# Designing a minibinder for an MSBL1 ferredoxin

The target is ferredoxin from candidate division MSBL1.

Target sequence: MAEVSIDQDTCTGCGTCAALCGDVFEIGSAGKAQLVEEYQGDDPASGTVPDDIGCTQTGADSCPVNAITVE

Starting binder sequence: SGYLKSPEARAALLRELYEMIRERYGDELDDDDIVAIIKILAEAAENLVKYHADEMSDDEIVEMLERIAEILVRIVLRRKREERRRHQ

All structures here are modeled, and every effect on binding is a prediction drawn from them, not a measurement.

1. What happens with methionine in place of Leu48, in the binder's helix 2? Result: The substitution is predicted to be neutral, so the starting design stays. Leucine rests against target Cys14, and methionine, also nonpolar but longer, keeps that contact and reaches Thr12. Small gains elsewhere come with losses, including the salt bridge from binder Arg78 to target Asp61.

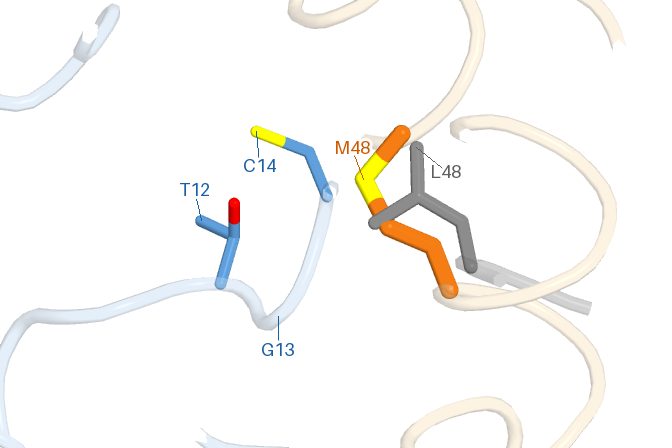
Methionine in place of Leu48 near target Thr12 and Cys14, with the old side chain gray, the new one orange and target residues blue. Dashes in these pictures mark polar contacts in a single prediction; the description keeps to bonds found in a majority of the models.

2. How does serine in place of Tyr51, also in helix 2, fare? Result: This candidate is a better predicted binder and becomes the best design so far. The tyrosine ring lies against target Ile27 and Gly31, whereas the small serine only grazes Thr12. Binder Ile40 also loses touch with target Leu20, so the contacts do not explain the gain.

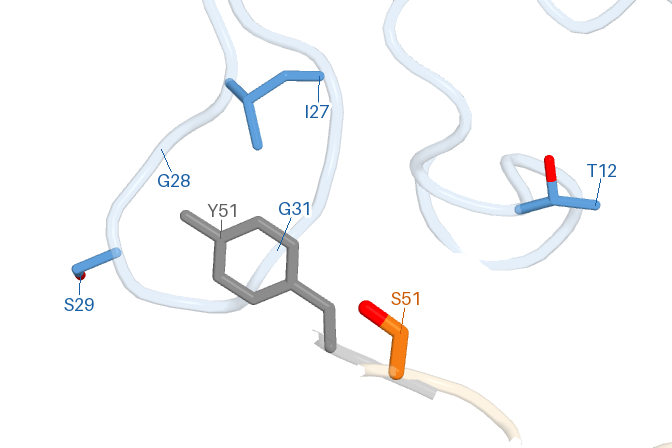
Serine in place of Tyr51, with target Thr12, Ile27 and Gly31.

3. What does proline in place of Ile68 do in helix 3? Result: It is predicted to diminish binding sharply and is dropped. Isoleucine spans target Cys14, Thr16 and Pro64, and proline keeps only the last two. Farther along the helix, binder Ile71 loses target Pro64 and binder Ile75 loses target Ser62. Proline cannot donate a backbone hydrogen bond, so it probably distorts the helix as well.

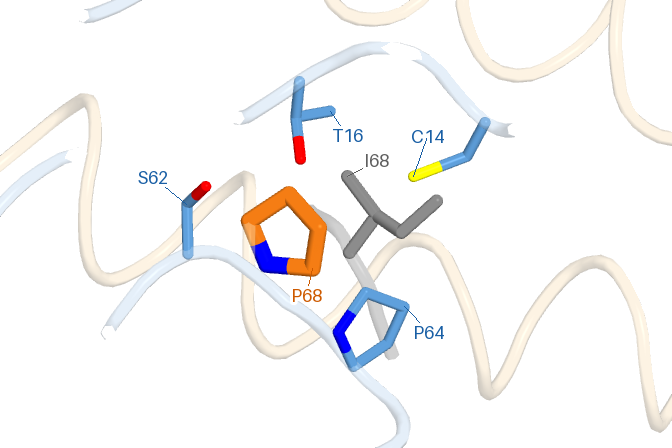
Proline in place of Ile68, with target Cys14, Thr16 and Pro64.

4. And asparagine in place of Ile68? Result: The candidate is expected to be a weaker binder, so isoleucine stays. Asparagine touches target Pro64 but neither Cys14 nor Thr16. A polar amide seems a poor replacement for a hydrocarbon side chain that links these parts of the target.

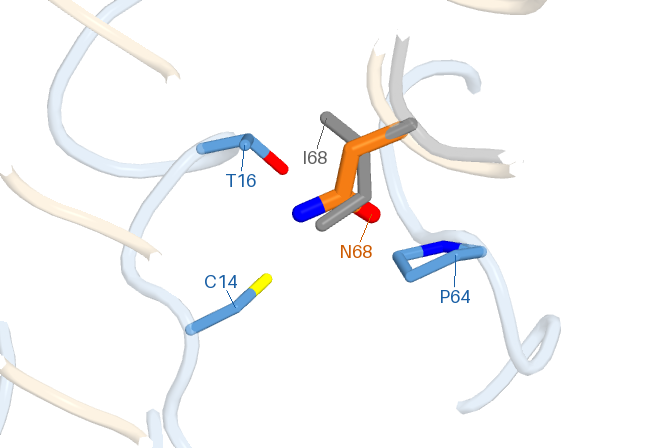
Asparagine in place of Ile68, with target Cys14, Thr16 and Pro64.

5. What about valine in place of Ile68, with arginine in place of Ile75 in the same helix? Result: The pair brings a large predicted loss and is not kept. Valine, one carbon shorter than isoleucine, holds target Thr16 and Pro64 but misses Cys14. Arg75 lies against target Thr58 instead of Ser62. Either could be responsible, although all three replacements for Ile68 share the loss of Cys14.

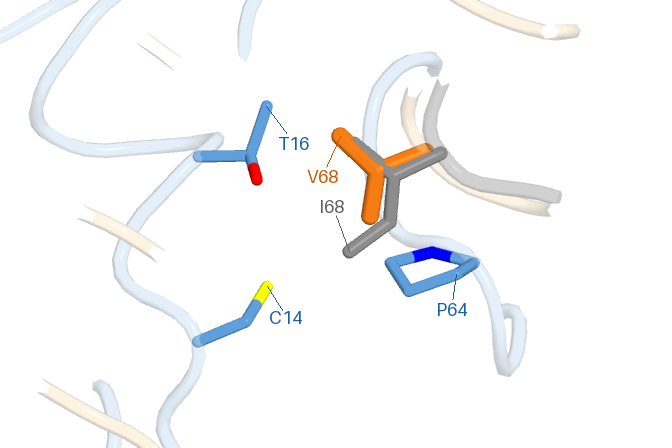
Valine in place of Ile68, with target Cys14, Thr16 and Pro64.

6. How does glutamine in place of His52, in the loop after helix 2, affect binding? Result: It is predicted to boost binding, and the best design so far now carries Ser51 and Gln52. Like histidine, glutamine sits against target Thr12 and hydrogen bonds to its backbone. Binder Ser51 now bonds to that backbone too, suggesting that the flexible amide lets this end of the helix settle more favorably.

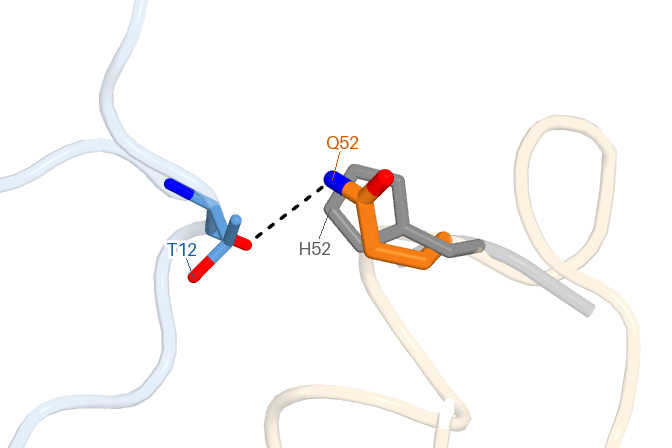
Glutamine in place of His52, beside target Thr12.

7. What follows from phenylalanine in place of Asn47 in helix 2, plus lysine in place of Arg78 in helix 3? Result: This is a much poorer predicted binder, and both substitutions are discarded. Phenylalanine still touches target Cys14, but its ring cannot make asparagine's hydrogen bond to that residue's backbone. Lysine keeps the positive charge yet makes no lasting target contact, so the salt bridge to Asp61 disappears. Two polar links go at once, and their costs cannot be separated.

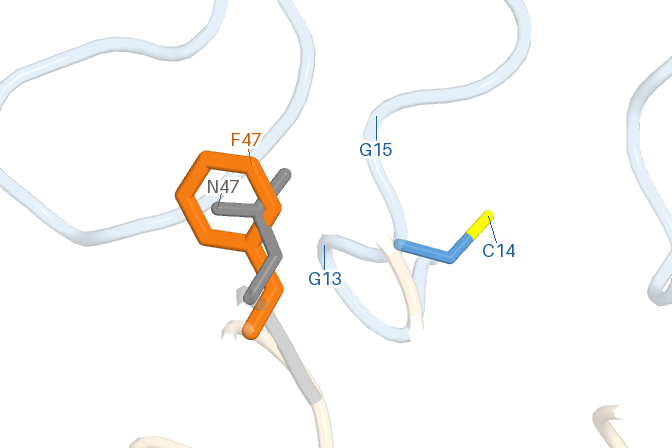
Phenylalanine in place of Asn47, with target Gly13, Cys14 and Gly15.

8. What is the effect of arginine in place of Leu48? Result: It is predicted to be strongly deleterious, so leucine remains. Here leucine covers target Thr12 and Cys14. Arginine gives up Cys14 and hydrogen bonds to the Thr12 backbone, while binder Ser51 and Gln52 lose their bonds to it. New contacts, including a salt bridge from binder Asp54 to target Lys32, do not compensate. Since methionine is tolerated, the site appears to favor a nonpolar side chain on Cys14.

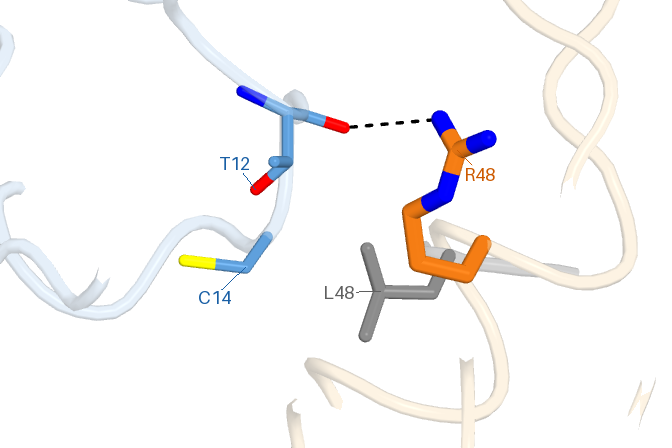
Arginine in place of Leu48, with target Thr12 and Cys14.

9. How does the binder respond to glutamate in place of Ala44, in helix 2? Result: The predicted loss is large, and the candidate is set aside. Alanine's methyl group sits against target Cys14. With glutamate, the binder cannot be placed reliably on the target, so its contacts are unknown. A larger, charged group plausibly has neither room nor enough water around it here.

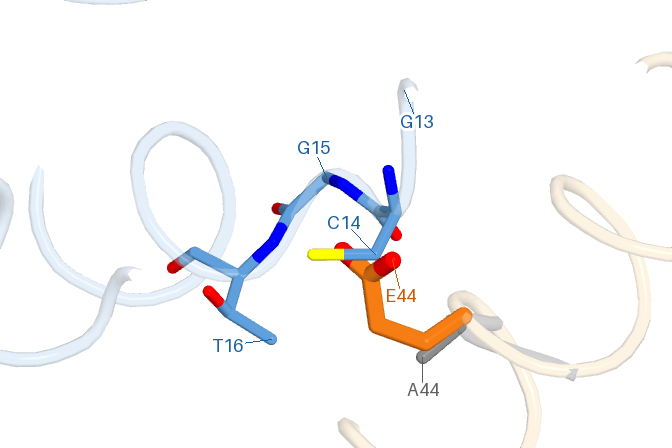
Glutamate in place of Ala44, laid onto the earlier design's pose near target Cys14 and Thr16.

10. What does arginine in place of Ile71, in helix 3, bring? Result: Predicted binding is essentially unchanged, and Ile71 is retained. Isoleucine leans on target Ser62 and Pro64. Arginine keeps Ser62, loses Pro64, and forms hydrogen bonds to Asn66 and the backbones of Asp61 and Cys63. The polar bonds may simply offset the lost nonpolar contact.

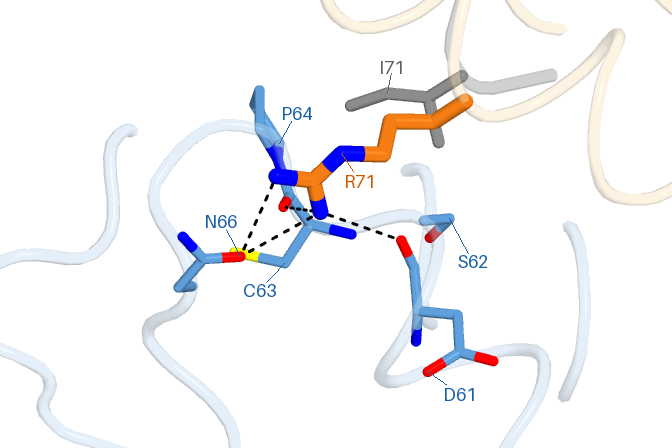
Arginine in place of Ile71, with target Asp61, Ser62, Cys63, Pro64 and Asn66.

11. What happens in helix 3 with leucine in place of Ile71 and phenylalanine in place of Leu72? Result: The candidate is expected to be a far weaker binder and is not carried forward. Leu71 keeps target Pro64 but loses Ser62. Where Leu72 meets only target Leu20, the ring also reaches Thr16 and Ser62. Meanwhile binder Ile40 loses target Ala19 and binder Ala44 loses target Cys14. Added bulk may push helix 2 away, but this candidate cannot separate the two substitutions.

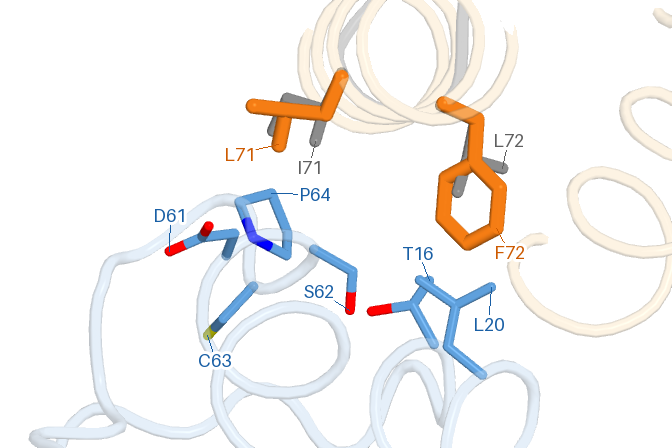
Leucine in place of Ile71 and phenylalanine in place of Leu72, with target Thr16, Leu20, Ser62 and Pro64.

12. How about isoleucine in place of Ala44? Result: This substitution is predicted to diminish binding greatly, so alanine stays. Isoleucine keeps the contact with target Cys14 and adds Thr16. Because both a charged and a nonpolar replacement fare badly, size is the likely problem: alanine may let helix 2 lie close to the target.

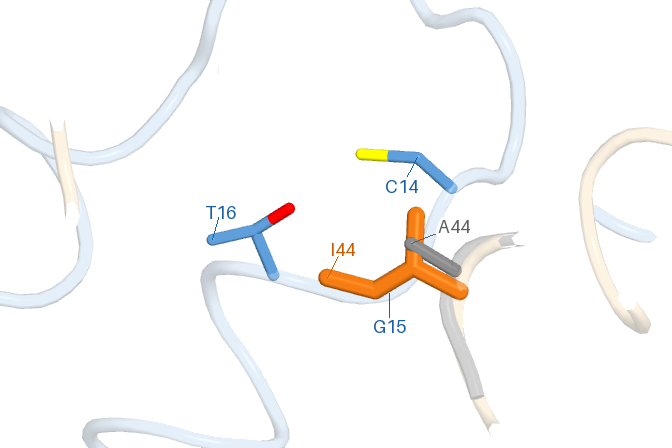
Isoleucine in place of Ala44, with target Cys14, Gly15 and Thr16.

13. What comes of arginine in place of Glu43 in helix 2, together with leucine in place of Arg67 in helix 3? Result: The combination is predicted to be neutral and is not adopted. Position 43 only brushes target Cys14 with either charge. Leu67 still rests on target Pro64 but lacks arginine's hydrogen bond to its backbone. That bond seems dispensable, unless the other substitution masks its loss.

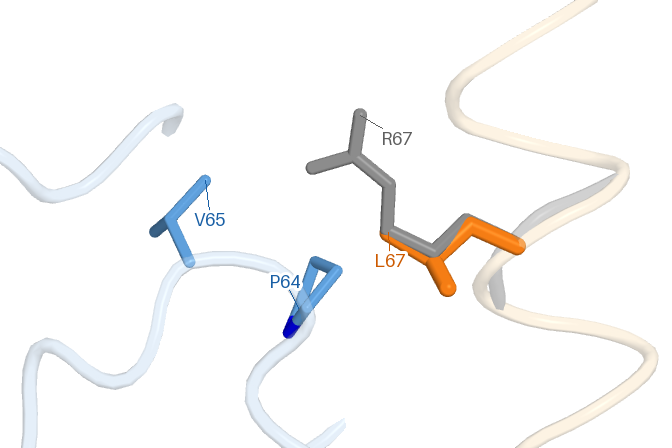
Leucine in place of Arg67, with target Pro64 and Val65.

14. And lysine in place of Arg67 alone? Result: There is no clear predicted gain or loss, so arginine remains. Lysine, likewise long and positively charged, reproduces both the contact with target Pro64 and the hydrogen bond to its backbone. Every residue tried here touches Pro64, which may be all the position requires.

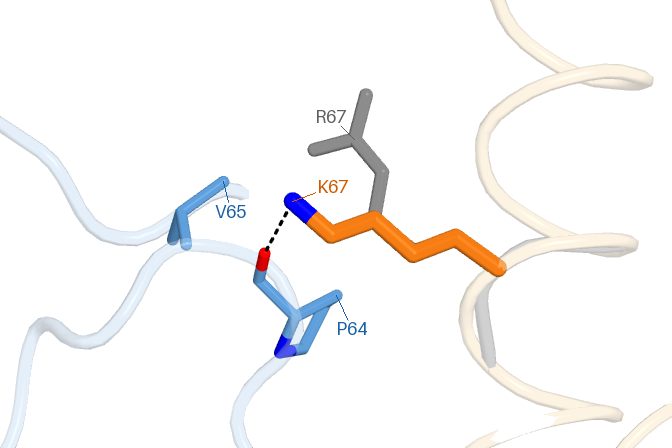
Lysine in place of Arg67, with target Pro64 and Val65.

15. What does lysine in place of Ile40, in helix 2, do? Result: It gives a poorer predicted binder and is dropped. Isoleucine lies across target Thr16, Ala19 and Leu20, and lysine keeps only the last two. This largely nonpolar face of a target helix probably suits a branched hydrocarbon better than a flexible, charged chain.

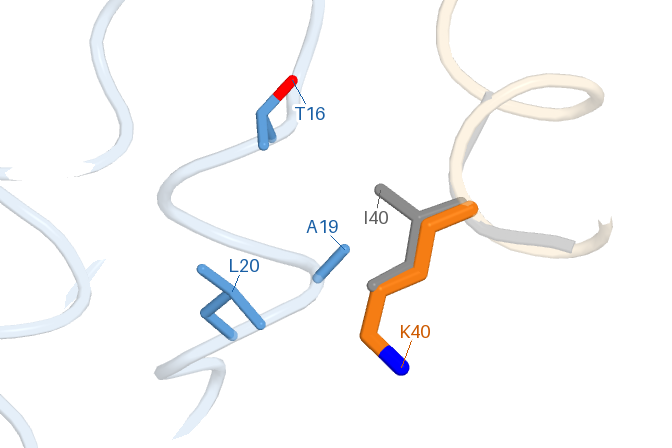
Lysine in place of Ile40, with target Thr16, Ala19 and Leu20.

16. How does tyrosine in place of Ser51 fare alongside glutamate in place of Arg79, in helix 3? Result: The pair is predicted to be beneficial, and the best design so far now has Tyr51, Gln52 and Glu79. The restored tyrosine trades serine's hydrogen bond to the backbone of target Thr12 for contact with Ile27 and Gly31. Position 79 only skims target Thr58, before and after. Neither substitution can take sole credit, particularly as serine is favored over tyrosine in candidate 2, where the neighbor is His52.

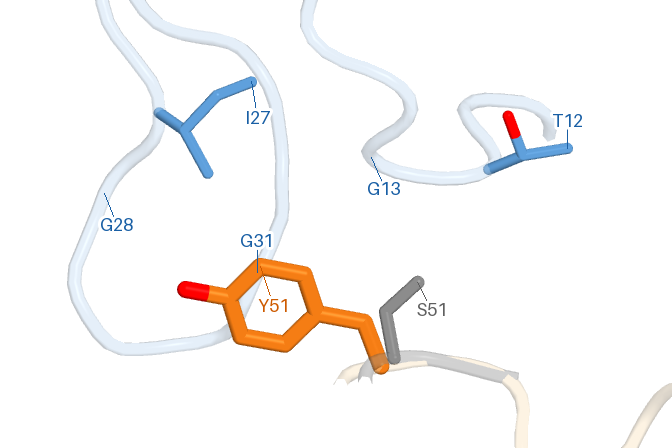
Tyrosine in place of Ser51, with target Thr12, Ile27 and Gly31.

17. What does phenylalanine in place of Leu72 do on its own? Result: Expected binding is weaker, so leucine is kept. Leucine now has only a glancing contact with target Leu20, while the ring presses on Thr16, Leu20 and Ser62. However, binder Ile40 loses target Thr16 and Ala19, and binder Ala44 loses target Cys14. This echoes candidate 11 and supports the inference that the ring displaces useful helix 2 contacts.

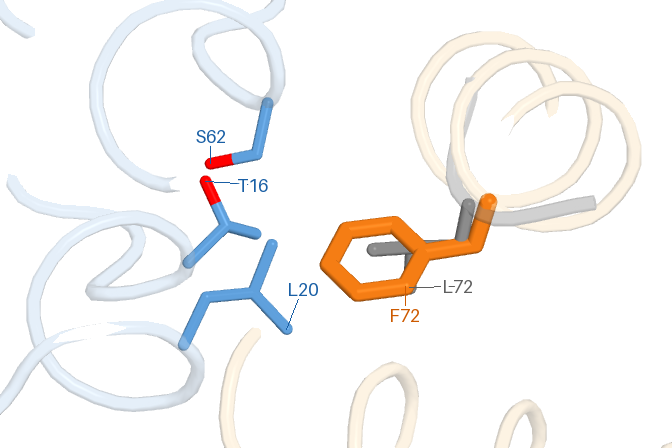
Phenylalanine in place of Leu72, with target Thr16, Leu20 and Ser62.

18. What about histidine in place of Gly2, in the loop at the binder's N-terminus? Result: The substitution is predicted to be neutral and is left out. Neither residue makes a persistent contact with the target, which probably explains why the added ring matters so little.

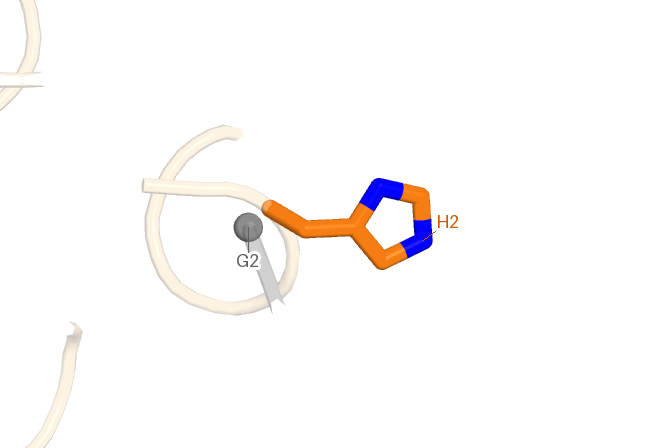
Histidine in place of Gly2, with no target residue close enough to be drawn.

19. What happens with alanine in place of Tyr51 and valine in place of Ile75? Result: A large predicted loss follows, and neither is kept. Alanine gives up tyrosine's hold on target Ile27 and only grazes Thr12 and Gly31. Valine leaves target Asp61 and Ser62 and hardly reaches Thr58. Binder Gln52 also stops resting on target Thr12, and binder Ile40 and Ile68 both lose target Thr16. Shrinking two side chains seems to loosen the interface, but their shares are unknown, and the small Ser51 does well earlier.

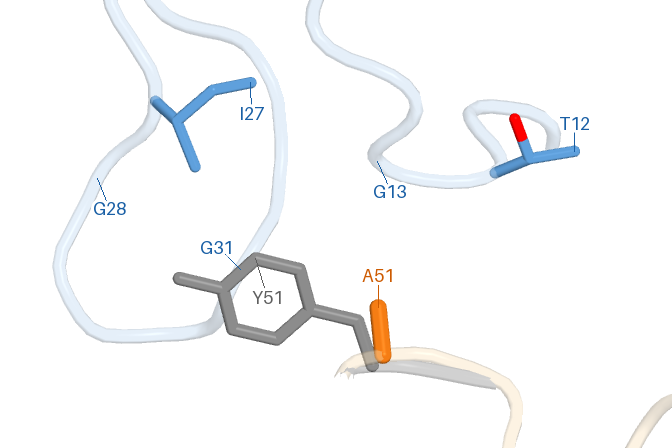
Alanine in place of Tyr51, with target Thr12, Ile27 and Gly31.

The best design overall is candidate 16, which is expected to be a much stronger binder than the starting design and has a confidently modeled interface. With Tyr51 restored, it differs from the start only by glutamine in place of His52 and glutamate in place of Arg79.

Final binder sequence: SGYLKSPEARAALLRELYEMIRERYGDELDDDDIVAIIKILAEAAENLVKYQADEMSDDEIVEMLERIAEILVRIVLREKREERRRHQ

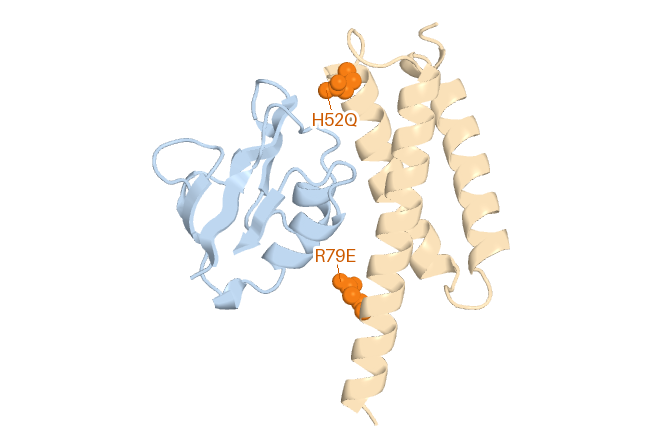
The final complex, with the target pale blue, the binder pale orange and the side chains that differ from the start as orange spheres.

What does this target want from a binder? The predictions favor close, mostly nonpolar contact from helices 2 and 3 around target Cys14, Thr16 and Pro64. On the binder, that means a small Ala44 and a nonpolar leucine or methionine at 48 against Cys14, Ile68 spanning all three residues, and Ile40 on target Thr16 and Ala19. Binder Met64, never varied, covers target Pro64 and Val65.

Around this core, the predictions favor binder Gln52 bonding to the backbone of target Thr12. They also lean toward keeping binder Asn47 on the backbone of target Cys14, binder Ile75 on target Ser62 and binder Arg78 paired with target Asp61, although these three are changed only in pairs. Binder Tyr51 covers target Ile27 and Gly31, but its merit may depend on other substitutions, and Glu79 is never tested alone. Binder positions 67 and 71 each tolerate a long, positively charged side chain.

The predictions disfavor bulk at binder positions 44 and 72, positive charge at 40 and 48, and proline or asparagine at 68. Extra contacts alone bring no predicted gain when they displace those around target Cys14 and Thr16.